# Substitutions in a minibinder against a Plantactinospora DUF4304 protein

Target, a DUF4304 domain-containing protein from Plantactinospora: MTNSPWKRELRERCEATFDFLVSEHDCRKRGRFISQGIEVFYWNATTGVSVSAVYRDPFSVDLCVLPEDGFPPRKDEYGARLRIDWFDAFYVVTLVTGKRPKFSQEQVYGNDQAVLDAYADALRGPCRPLLHDAEDPLWARLGRQH

Starting minibinder, 76 residues: SRILRRFRGPVRQLSPEIAEIFLRYAERLLELFAASDDDNSDDDEEIIIRKLNRFIRNAPLIGDPDWLAQWFGAPD

All structures and binding effects described here were predicted by a model, and none was measured in an experiment.

The site spanned several target strands and the loops and helices around them. Binder helix 2 met target Q36, V54 and D57. Binder helix 3 ran from the target's basic R32, K75 and R81, across the strands, to its D88 and Y91. Binder helix 4 and the tail lay against target F90, F103, Q105 and Y109. Each mutant was made from the best design so far and compared with it.

## E46→D

The E46→D mutant ranked about level with the starting design and was set aside. In binder helix 3, E46 had formed salt bridges with target R32 and R81. Aspartate, one carbon shorter, made neither and rested against target K75, while binder D43 also lost its bridge to target R81. These charge pairs apparently added little net benefit.

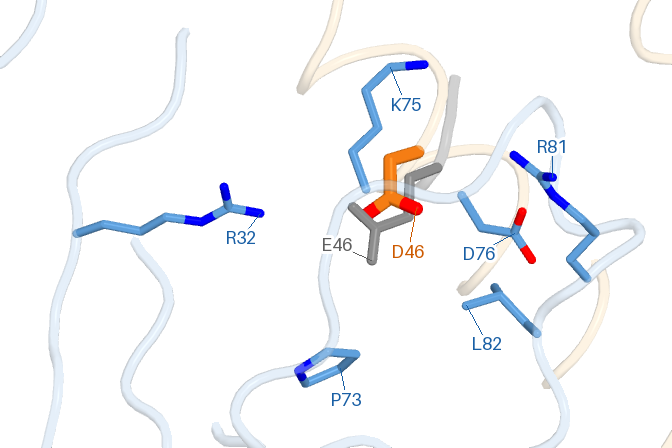
E46→D, with the old side chain in gray, the new one in orange, and target residues including R32, K75 and R81 in blue. These views use one predicted model apiece and draw its polar contacts as dashes; only those that persist from model to model count as bonds in the text.

## I62→V

With I62→V, predicted binding was essentially unchanged, so isoleucine stayed. This helix 3 residue had only grazed target R100. Valine packed against that arginine and made a backbone hydrogen bond to it, but binder D64 lost its own packing there, perhaps evening out the exchange.

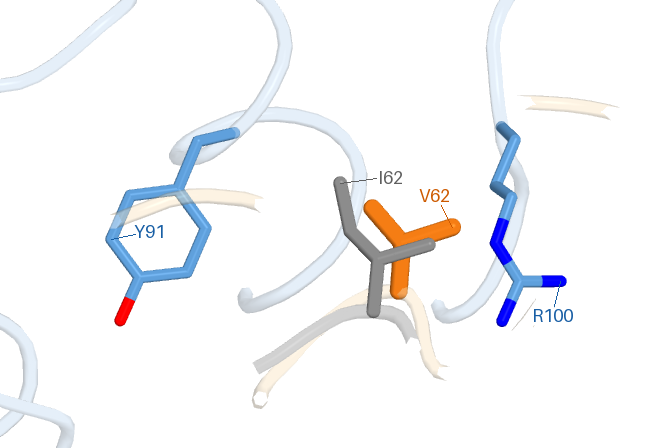
I62→V beside target Y91 and R100.

## L29→F

The L29→F substitution was expected to hurt binding and was dropped. Leucine in binder helix 2 had made only glancing contact with target D57, whereas phenylalanine pressed against it. A bulky nonpolar ring may be a poor neighbor for a carboxylate. Other contacts shifted both ways, leaving the cause uncertain: binder R28 lost its hydrogen bond to target Y109, for example, while binder D76 gained a salt bridge with target R56.

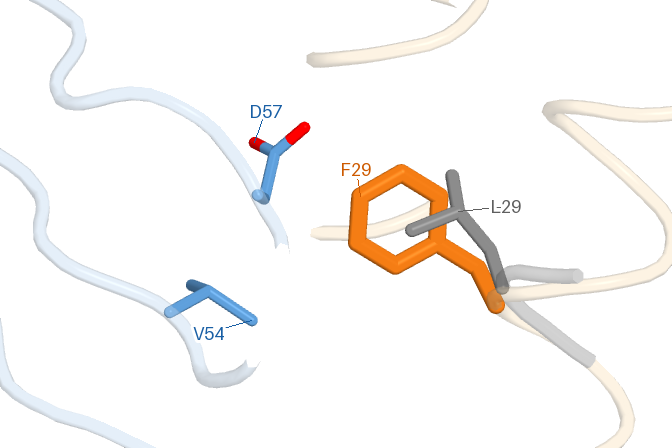
L29→F with target V54 and D57.

## A74→G

A74→G made no appreciable difference to the ranking and was not kept. Alanine in the binder's tail had lain against target Y109. Glycine gave up that packing but formed backbone hydrogen bonds to target Q105 and Y109, which may have compensated for the missing methyl group.

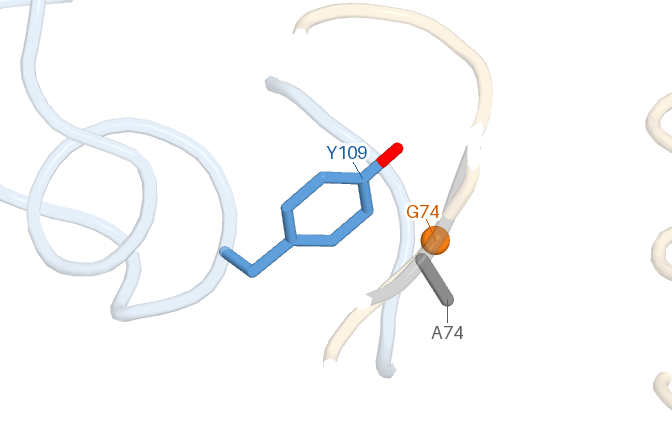
A74→G next to target Y109.

## N58→R

Predicted binding held steady with N58→R, and asparagine was retained. In binder helix 3, N58 had hydrogen-bonded to target D88. Arginine turned this into a salt bridge and added a hydrogen bond to target Y119. The extra polar contacts may have only repaid the cost of ordering a long side chain and stripping water from its charge.

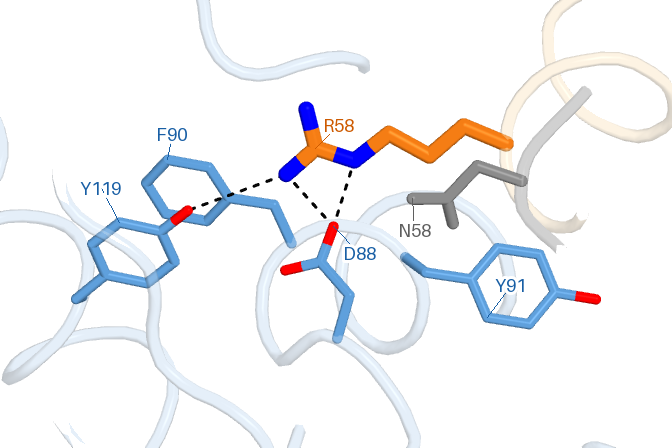
N58→R among target D88, F90, Y91 and Y119.

## E46→A

The E46→A mutant ranked neither clearly higher nor lower, and was left behind. Alanine lost the glutamate's salt bridges to target R32 and R81 and made no lasting contact of its own. Together with the aspartate result, this suggested that binder position 46 did not need a charge, however well matched it looked.

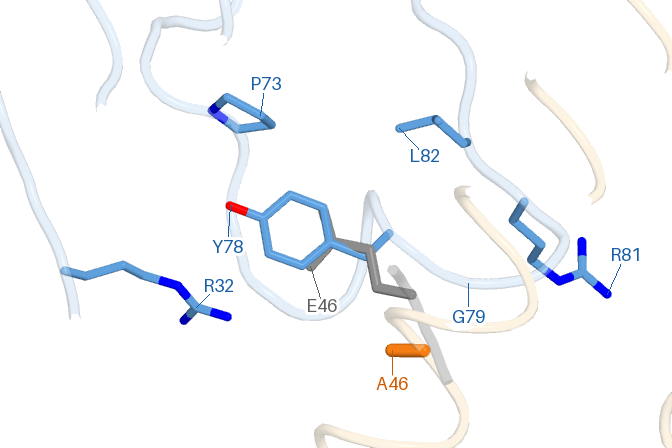
E46→A near target R32, Y78, R81 and L82.

## A69→T

A69→T was expected to have little effect and was not adopted. Both side chains, in binder helix 4, merely brushed target Q105. Threonine's hydroxyl found no hydrogen-bond partner on the target, consistent with a side chain at the margin of the interface.

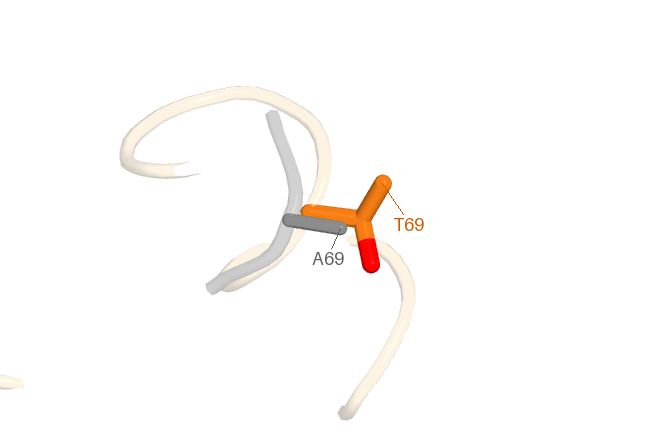
A69→T, with no target residue near enough to be drawn.

## K51→R

With K51→R, predicted binding was stronger, and this mutant became the best design so far. Lysine in binder helix 3 had packed against target V54 and formed a salt bridge with target D57. Arginine kept both interactions and added hydrogen bonds to the target's S52 side chain and the backbone of its S52 and P58. Nearby, binder R54 exchanged its bonds to target D62 and Y119 for hydrogen bonds to target S60 and the F59 backbone.

Arginine carries the same charge as lysine, but its flat guanidinium group donates hydrogen bonds over a wider span. That shape probably suited this cluster of target oxygen atoms.

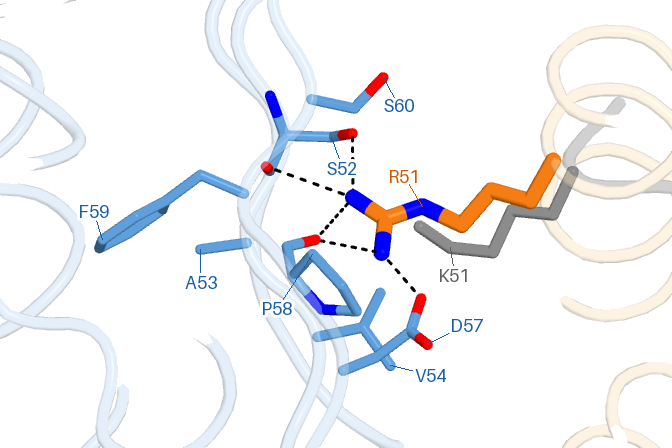
K51→R with target S52, V54, D57 and P58.

## I62→V alongside R51

Made in the design carrying R51, I62→V again left the ranking about where it was and was not kept. This time both isoleucine and valine sat against target R100, so the smaller branched side chain seemed to do much the same job.

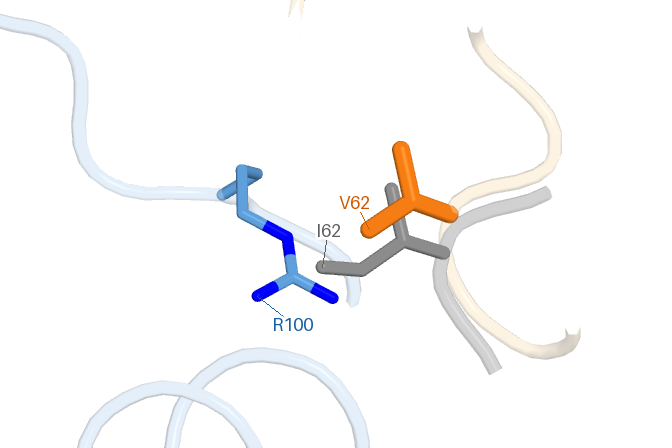
I62→V beside target R100.

## S36→N

S36→N scarcely altered predicted binding, and serine remained. From a binder loop, it had hydrogen-bonded to target S35 and packed against target Q36. Asparagine only skimmed both, and binder D38 lost its salt bridge with target K7. The loop's hold on the target appeared to matter little.

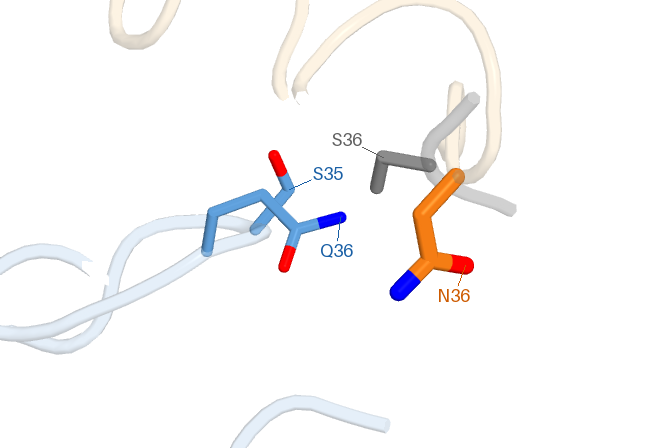
S36→N near target S35 and Q36.

## R50→A

The R50→A mutant ranked on a par with the best design so far and did not replace it. In binder helix 3, R50 had made a salt bridge with target E39, a hydrogen bond to target S50 and a packing contact with target W86. Alanine had just a faint contact with target L82. However, the arginine had also sat close to the positive charge of target R32, so relief from that repulsion may have offset the losses, as may new hydrogen bonds from binder E46 to the target backbone.

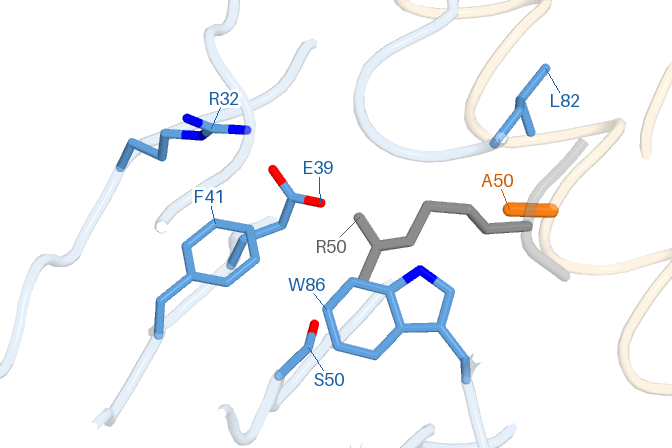
R50→A among target R32, E39, S50, L82 and W86.

## L32→M

L32→M was expected neither to help nor to hurt, so leucine stayed. Methionine reproduced this helix 2 residue's packing against target Q36 and Y55 and its backbone hydrogen bond to Q36. Either nonpolar side chain seemed adequate for that surface.

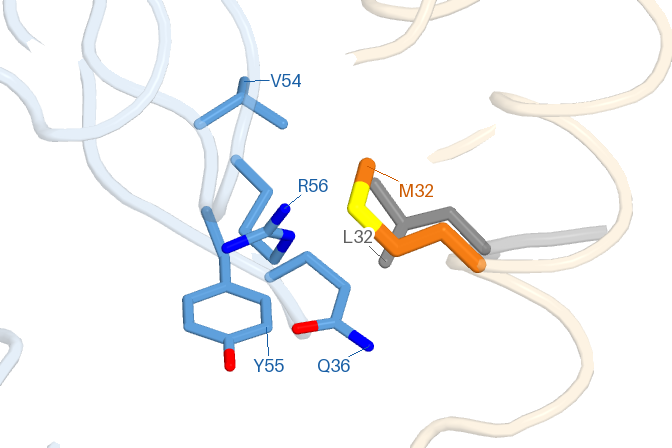
L32→M with target Q36, V54, Y55 and R56.

## F33→L

Predicted binding was much the same after F33→L, which was not carried forward. The ring in binder helix 2 had rested on target Q36 and V54, whereas leucine had no persistent target contact. Binder D43 and D44 gained packing against target I34, possibly making up the difference.

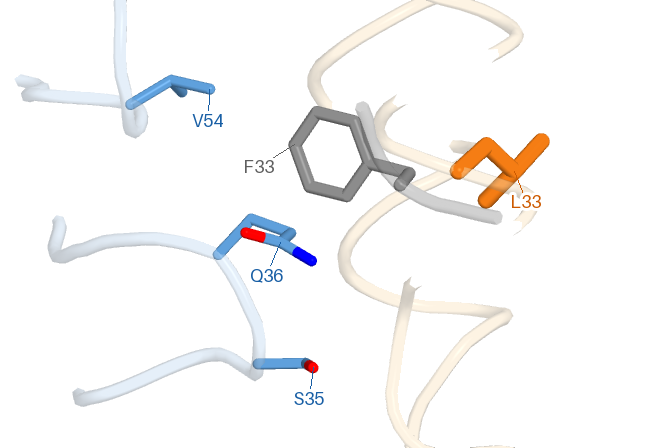
F33→L near target S35, Q36 and V54.

## P60→F

The P60→F mutant ranked higher and became the best design so far, carrying R51 with it. Proline in binder helix 3 had made no stable contact with the target. Phenylalanine reached target H146, and binder R57 gained packing against target F87 and Y91.

The added packing could explain the gain. Proline also lacks the backbone NH that a helix uses for hydrogen bonding, so removing it may have steadied the binder. This mutant could not separate the two effects.

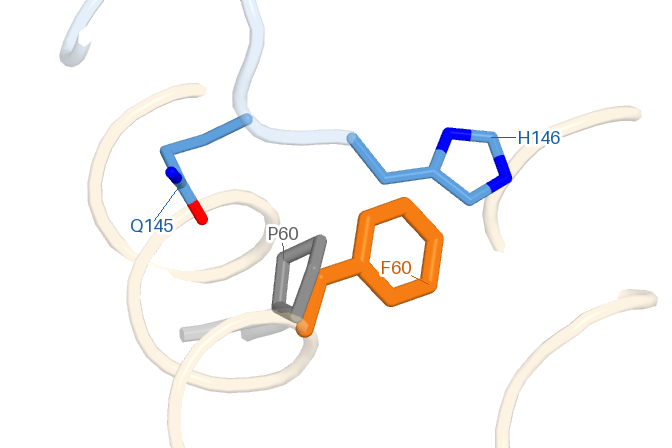
P60→F beside target Q145 and H146.

## N58→F

N58→F was expected to help binding, and it joined R51 and F60 in the best design so far. Asparagine's hydrogen bond to target D88 gave way to a ring packed against target D88, F90 and Y91. Binder R54 gained a salt bridge with target D88, so that acid still had a polar partner.

Arginine at position 58 had added polar contacts without improving the rank, although in an earlier background. The comparison suggested that this spot rewarded covering the target's aromatic side chains more than pairing with its charge.

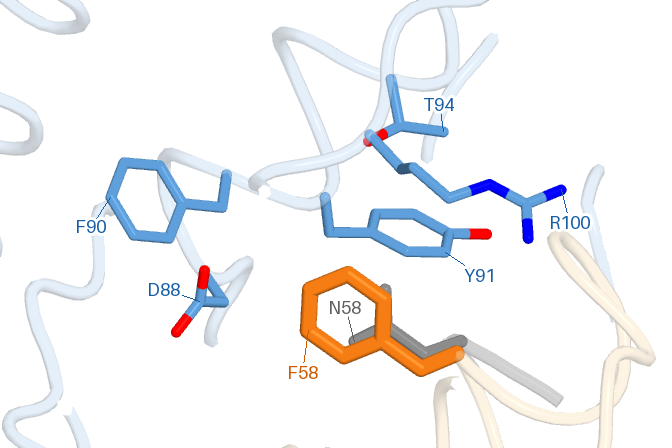
N58→F among target D88, F90, Y91 and T94.

## G73→F

With G73→F, predicted binding was far weaker, and the mutant was discarded. Glycine in the loop after binder helix 4 had made backbone hydrogen bonds to target Q105 and Y109. Phenylalanine held no consistent contact, and the binder as a whole sat differently on the target. Glycine permits close approaches and backbone angles that other residues disfavor, so a large ring probably could not fit the original arrangement.

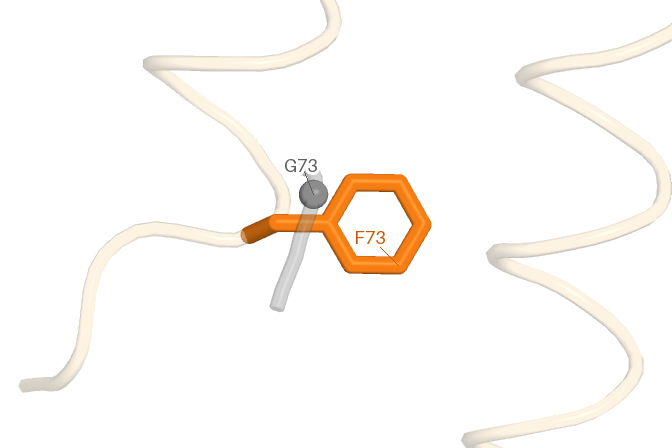
G73→F, with the old binder overlaid on the new pose and no target residue close enough to be drawn.

## L29→V

L29→V left the ranking practically unchanged and was not kept. Like leucine, valine in binder helix 2 made only marginal contact with target D57. Set beside the weaker prediction for phenylalanine, this suggested that the position tolerated a smaller side chain more readily than a larger one.

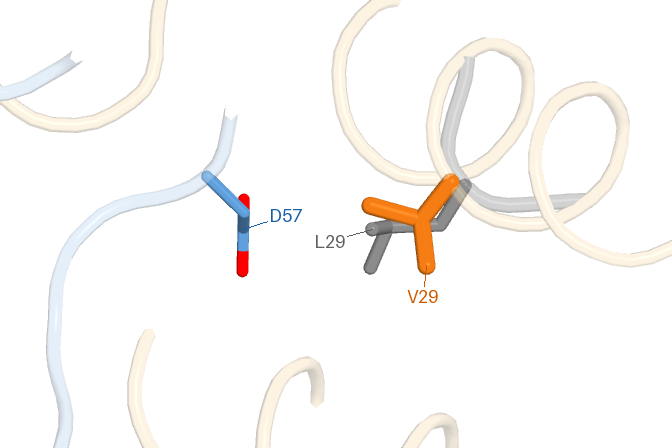
L29→V next to target D57.

## The final design: K51→R/N58→F/P60→F

The best design overall ranked far higher than the start, and its interface was predicted with confidence.

Final sequence: SRILRRFRGPVRQLSPEIAEIFLRYAERLLELFAASDDDNSDDDEEIIIRRLNRFIRFAFLIGDPDWLAQWFGAPD

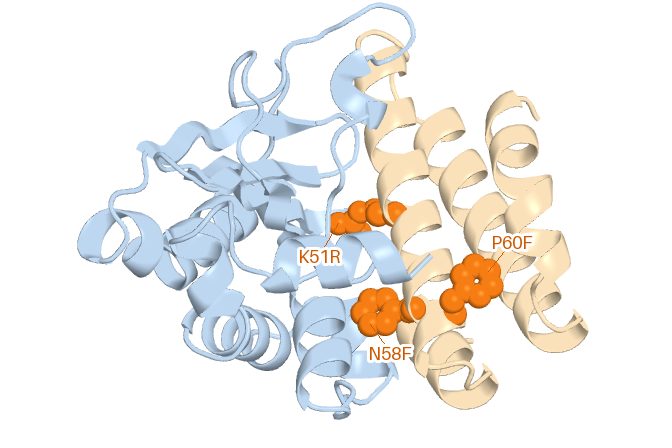
The final complex, with the target in pale blue, the binder in pale orange, and the side chains from K51→R/N58→F/P60→F as orange spheres.

## What this target wants from a binder

The predicted gains all came from binder helix 3. At position 51, the predictions favored arginine, which paired with target D57 while hydrogen-bonding to target S52 and P58. At 58, they favored an aromatic ring against target F90 and Y91. At 60, they preferred phenylalanine to proline, although its contact with target H146 did not persist in the final model, leaving the reason open.

The predictions also favored keeping glycine at binder position 73, with its backbone against target Q105 and Y109. Binder W71 packed among target P58, F90, F103 and V108, and binder R54 and R57 paired with target D88 and D85, respectively. These looked like supports of the interface, but were never substituted.

Binder positions 32, 33, 36, 46, 50, 62, 69 and 74 tolerated the individual substitutions tried, even some that removed salt bridges. What the predictions disfavored was a bulky ring at position 29, beside target D57, and above all one in place of the binder's G73.